# Shaping a Minibinder Against a Puppervirus DUF7352 Protein

The starting design is a helical minibinder of 91 residues that rests its second and third helices against the target, a DUF7352 domain-containing protein from Puppervirus.

Target sequence: MSNVILKYRALIAYDMPILSPGGRIVRWLSAAIQEPELPKLVTLWAEVEEEPQDAPGSAPDVTVLGRFTGAPLLGNEGAHIATVTSGGHTWHLFSPRDPEYHFVDPYRPSDSFRPTGFHKP

Starting design: SLKLLSKKELKKALKKLDMEGLLEFIKVAVVKIIEAEEMIASGDDSDKTQSKLDAYKSVGKTLLRVENKGNPSKKELAKAFKAFLKVIDND

On helix 2, binder K27, V30 and I34 cover a patch formed by target L11 and L38 through L41, while binder E37 makes a salt bridge with target K40. Binder L2 reaches the same patch from a loop. Helix 3 runs from target Y107, met by binder D54, past target L19 and S20 to target R9, which pairs with binder E67.

All structures and outcomes described here are computed predictions, not measurements. Each trial makes one or more replacements in the binder and is compared with the best design so far.

## Near target K40 and Y107

Trial 1 makes K57→R on helix 3, and predicted affinity for the target is maintained. The lysine has no steady partner, whereas the arginine lies against target Y107. Binder R65 meanwhile loses its hydrogen bond to target S20, so gain and loss may cancel. The starting design stays.

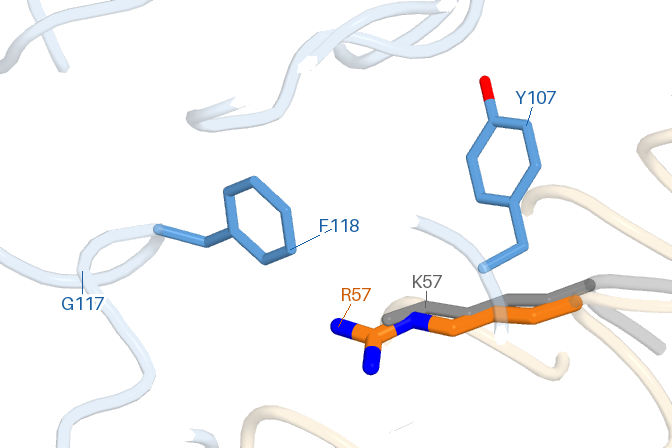
K57→R is shown with target Y107, G117 and F118, with the old side chain in gray, the new one in orange and target residues in blue. Dashes in these pictures mark polar contacts in a single prediction; the text follows the consensus of the predictions, so the two can differ.

Trial 2 turns to E37→Q on helix 2, which hurts predicted binding. Glutamine is about the size of glutamate but uncharged, and the salt bridge to target K40 gives way to a faint contact with target Y107 as the binder shifts. The negative charge probably matters here, and E37 is retained.

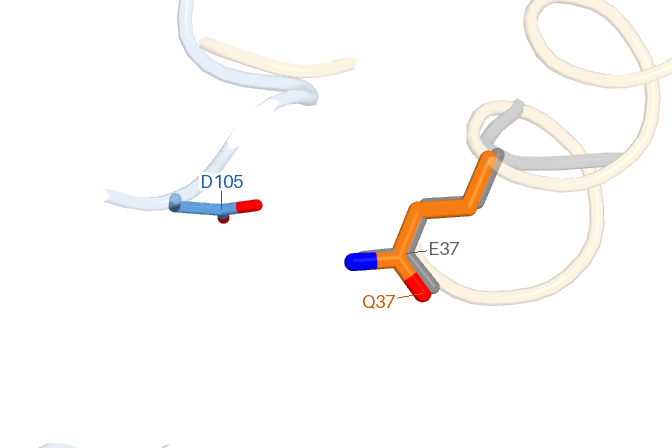
E37→Q is shown with target D105, with the old binder laid onto the new pose.

Following K61→R on helix 3 in trial 3, the modelled complex is far more stable. The lysine lies against target L19, while the arginine meets target P17 and F103 and forms a salt bridge with target D105. The binder repositions, bringing its A55 and S58 against target Y107 and letting S58 hydrogen-bond to target D105. Both side chains are positive, so arginine's longer reach and broad, flat guanidinium group likely make the difference. This becomes the best design so far.

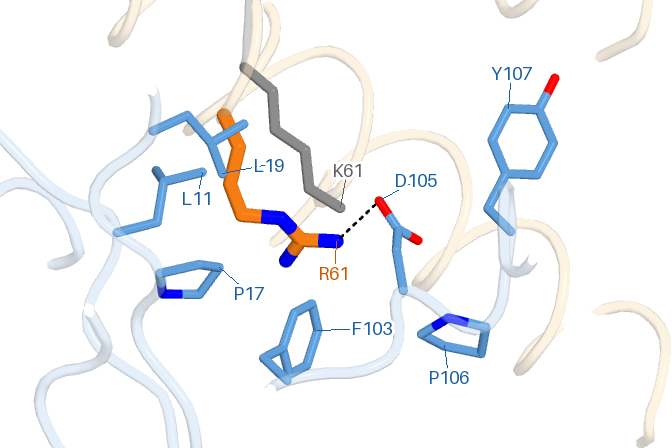
K61→R is shown with target L11, P17, L19, F103, D105, P106 and Y107.

## Along helix 3

In trial 4, variant E67→I is predicted to be strongly affinity-lowering. Glutamate forms a salt bridge with target R9, which isoleucine only grazes. The binder moves, and the hydrogen bond from its S58 to target D105 is among the other losses. A hydrocarbon cannot complement arginine's charge, which suggests that this ion pair helps anchor the helix. E67 stays.

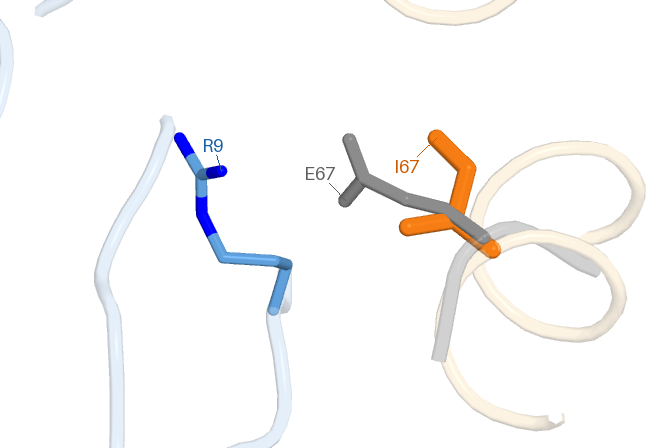
E67→I is shown with target R9.

In trial 5, the K69→M variant's computed affinity is essentially unchanged. The lysine makes no lasting contact and methionine merely brushes target S20, as expected of a position at the edge of the interface. The replacement is not kept.

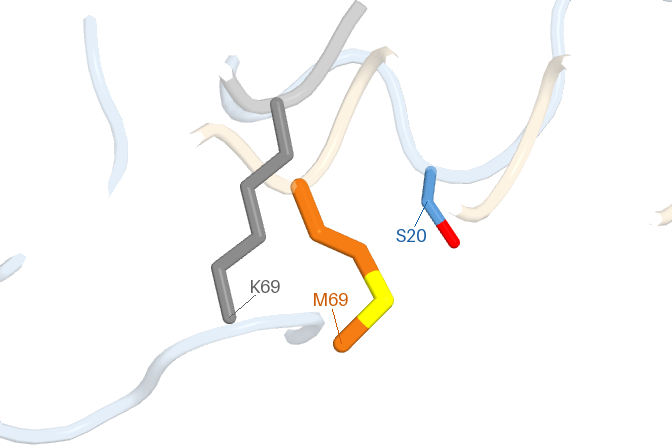
K69→M is shown with target S20.

Trial 6 considers V59→A, which makes little difference to predicted binding. Valine's slight contact with target R108 disappears, and binder V30 picks up target L41. The lost contact apparently contributes little, and the best design so far is unchanged.

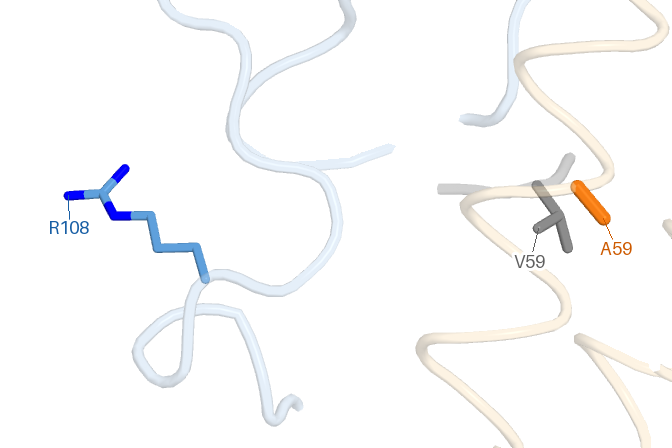
V59→A is shown with target R108.

## Across the two contact helices

Following K27→H and E37→L on helix 2 and A55→V on helix 3, the modelled complex of trial 7 is much less stable. Histidine keeps the lysine's contact with target L38, but leucine cannot form the salt bridge to target K40, and valine loses alanine's contact with target Y107. The binder also shifts. The missing charge is a plausible cause, given trial 2, though the three effects cannot be separated. None is carried forward.

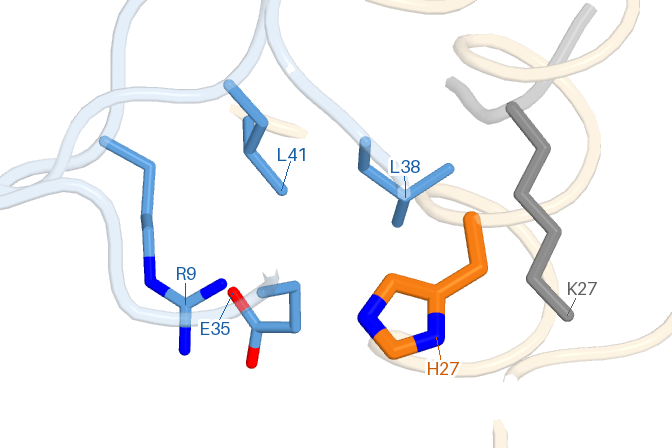
K27→H is shown with target R9, E35, L38 and L41.

In trial 8, variant K57→E is predicted to be affinity-preserving. Both side chains skim target L11 and A13, and glutamate also brushes target K120. Since reversing the charge matters so little, the lysine is unlikely to make an important electrostatic contribution. The replacement is set aside.

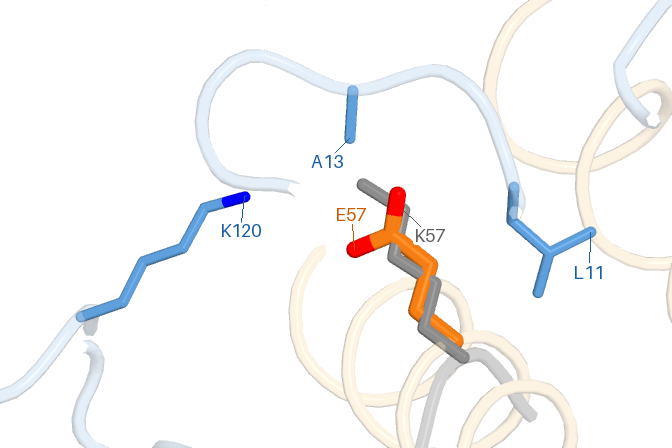
K57→E is shown with target L11, A13 and K120.

In trial 9, the R61→F variant's predicted affinity decreases. The ring settles against target L11, L19, P106 and Y107 in a shifted pose, giving up arginine's contacts with target P17 and F103 and its salt bridge to target D105. Binder S58 also loses its hydrogen bond to that aspartate. Nonpolar packing apparently cannot make up for these polar interactions, so R61 remains.

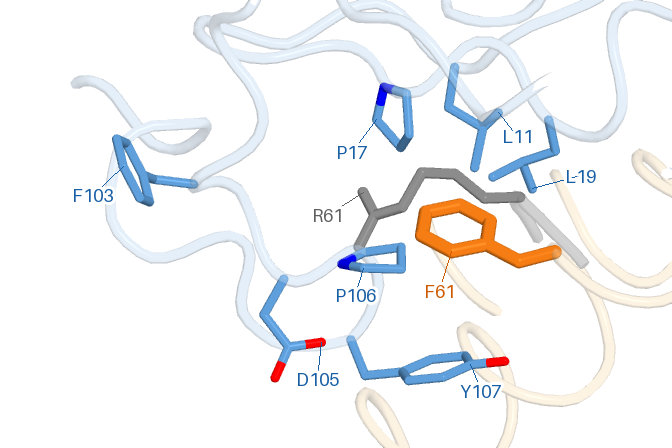
R61→F is shown with target L11, P17, L19, F103, D105, P106 and Y107.

Trial 10 combines E37→K, K57→R and T62→L, which together badly hurt predicted binding. The variant cannot be placed reliably on the target, so its contacts are unknown. Lysine would set a positive charge beside target K40, and leucine cannot make threonine's hydrogen bond to target R108. Either could contribute, while K57→R was tolerated in the starting design. All three are dropped.

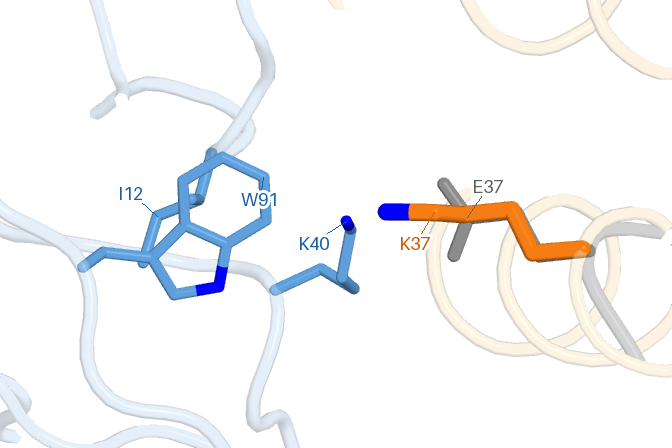
E37→K is shown with target I12, K40 and W91, with the variant laid onto the earlier design's pose.

Following K57→V in trial 11, the modelled complex is more stable. Where lysine skims target L11 and A13, valine sits against target Y107. The binder shifts, gaining packing between its V30 and target L41 and between its E37 and target K40, while its A55 and S58 lose their contacts with the target. Arginine also reached the tyrosine without benefit, so that contact alone is an incomplete explanation. A compact nonpolar side chain may let the helices seat better. V57 joins R61 in the best design so far.

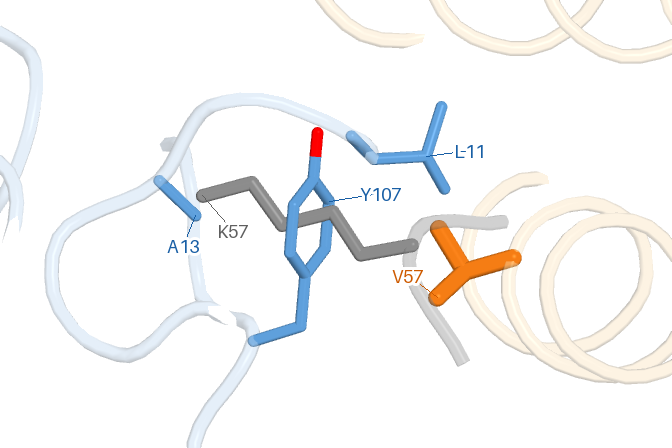
K57→V is shown with target L11, A13 and Y107.

In trial 12, the variant with L2→F in the loop and I26→L and E37→R on helix 2 is predicted to be strongly affinity-lowering. Phenylalanine still meets target E37 and L38 but loses a backbone hydrogen bond to the former, and position 26 remains marginal. Arginine finds no steady partner, whereas binder E37 pairs with target K40 and hydrogen-bonds to target Y107. Binder V30, I33 and I34 also lose packing as the pose changes. Charge reversal is a likely contributor, though it is not isolated, and the variant is discarded.

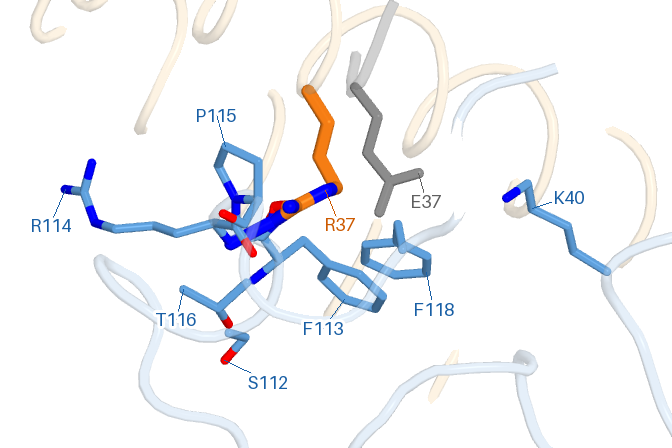
E37→R is shown with target K40, the stretch from S112 to T116, and F118.

## The margins and the polar contacts

In trial 13, the V59→L variant's computed affinity decreases. Neither side chain holds a contact with the target, and although binder R65 loses its packing against target S20, the contacts offer no clear explanation. V59 stays.

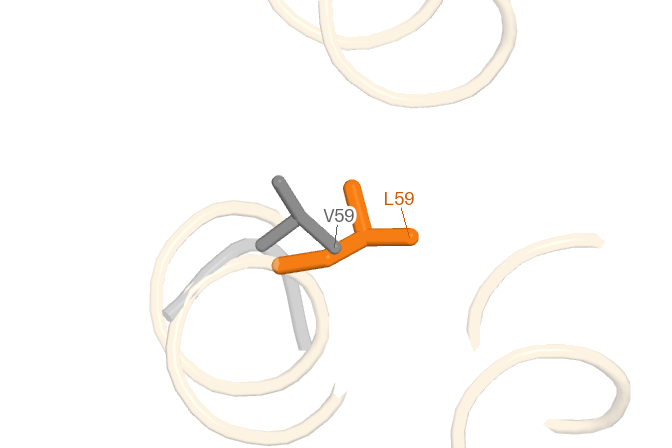
V59→L is shown with no target residue close enough to draw.

Trial 14 examines R65→K on helix 3, which leaves predicted binding about the same. Lysine keeps the packing against target L19 and S20 but loses both the hydrogen bond to that serine and the salt bridge to target D61. This ion pair appears dispensable, perhaps because water competes for it, so salt bridges are not all equally valuable. The design keeps R65.

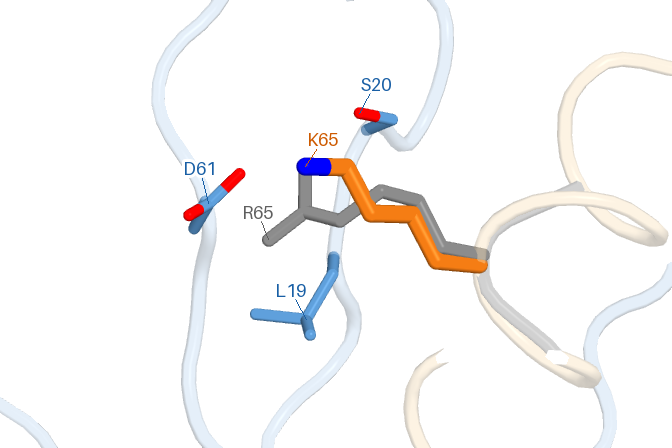
R65→K is shown with target L19, S20 and D61.

Following E37→D and A41→P on helix 2 and R61→L on helix 3, the complex of trial 15 is predicted to be far less stable. No trustworthy binding pose emerges. Aspartate keeps the charge but may be too short to reach target K40, proline can distort the helix, and leucine cannot pair with target D105. Blame cannot be assigned among them, and none is kept.

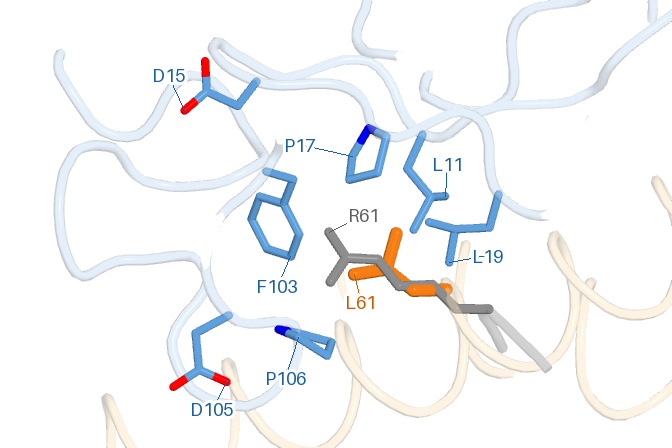
R61→L is shown with target L11, D15, P17, L19, F103, D105 and P106.

In trial 16, the variant with E38→K on helix 2, D47→P on helix 3 and E76→Q on helix 4 is predicted to be affinity-enhancing. None of the original residues holds a target contact. Lysine now lies against target F118, an aromatic partner suited to its long hydrocarbon stem, while proline and glutamine stay clear of the target. The new packing may help, but each replacement also removes a negative charge, and none is tested alone. All three are carried forward.

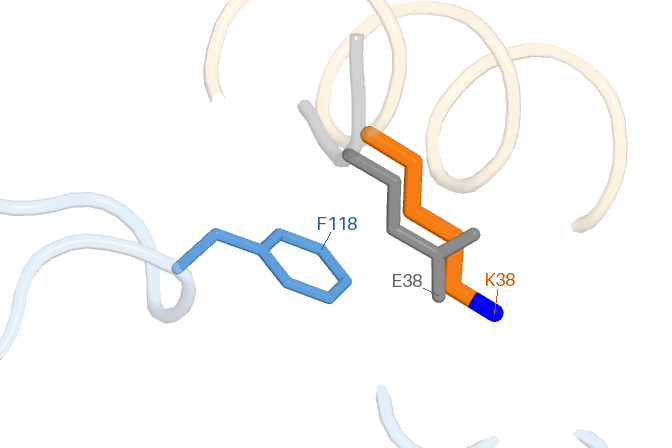
E38→K is shown with target F118.

## What the target asks of a binder

The best design overall carries E38→K, D47→P, K57→V, K61→R and E76→Q. Its modelled interface is confident, and its predicted binding is far better than that of the starting design.

Final design: SLKLLSKKELKKALKKLDMEGLLEFIKVAVVKIIEAEKMIASGDDSPKTQSKLDAYVSVGRTLLRVENKGNPSKKQLAKAFKAFLKVIDND

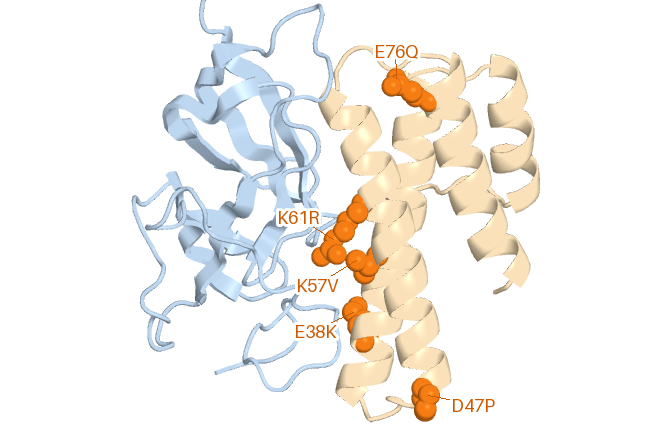
The final complex is shown with the target in pale blue, the binder in pale orange and the side chains that differ from the start as orange spheres.

The predictions favor three charged anchors on the binder: glutamate at 37 for target K40, arginine at 61 for target D105, and glutamate at 67 for target R9. Between them, binder V30, I33, I34 and L64 supply nonpolar packing around target L11, L38, P39 and L41, although these positions are never varied. Compact valine is favored at 57, beside target Y107, and lysine at 38 may add to the interface at target F118.

Binder positions 65 and 69 tolerate the replacements tried, and 59 accepts alanine but fares worse with leucine. Above all, the predictions argue against removing the charge from any of the three anchors, even when the replacement offers new nonpolar contacts.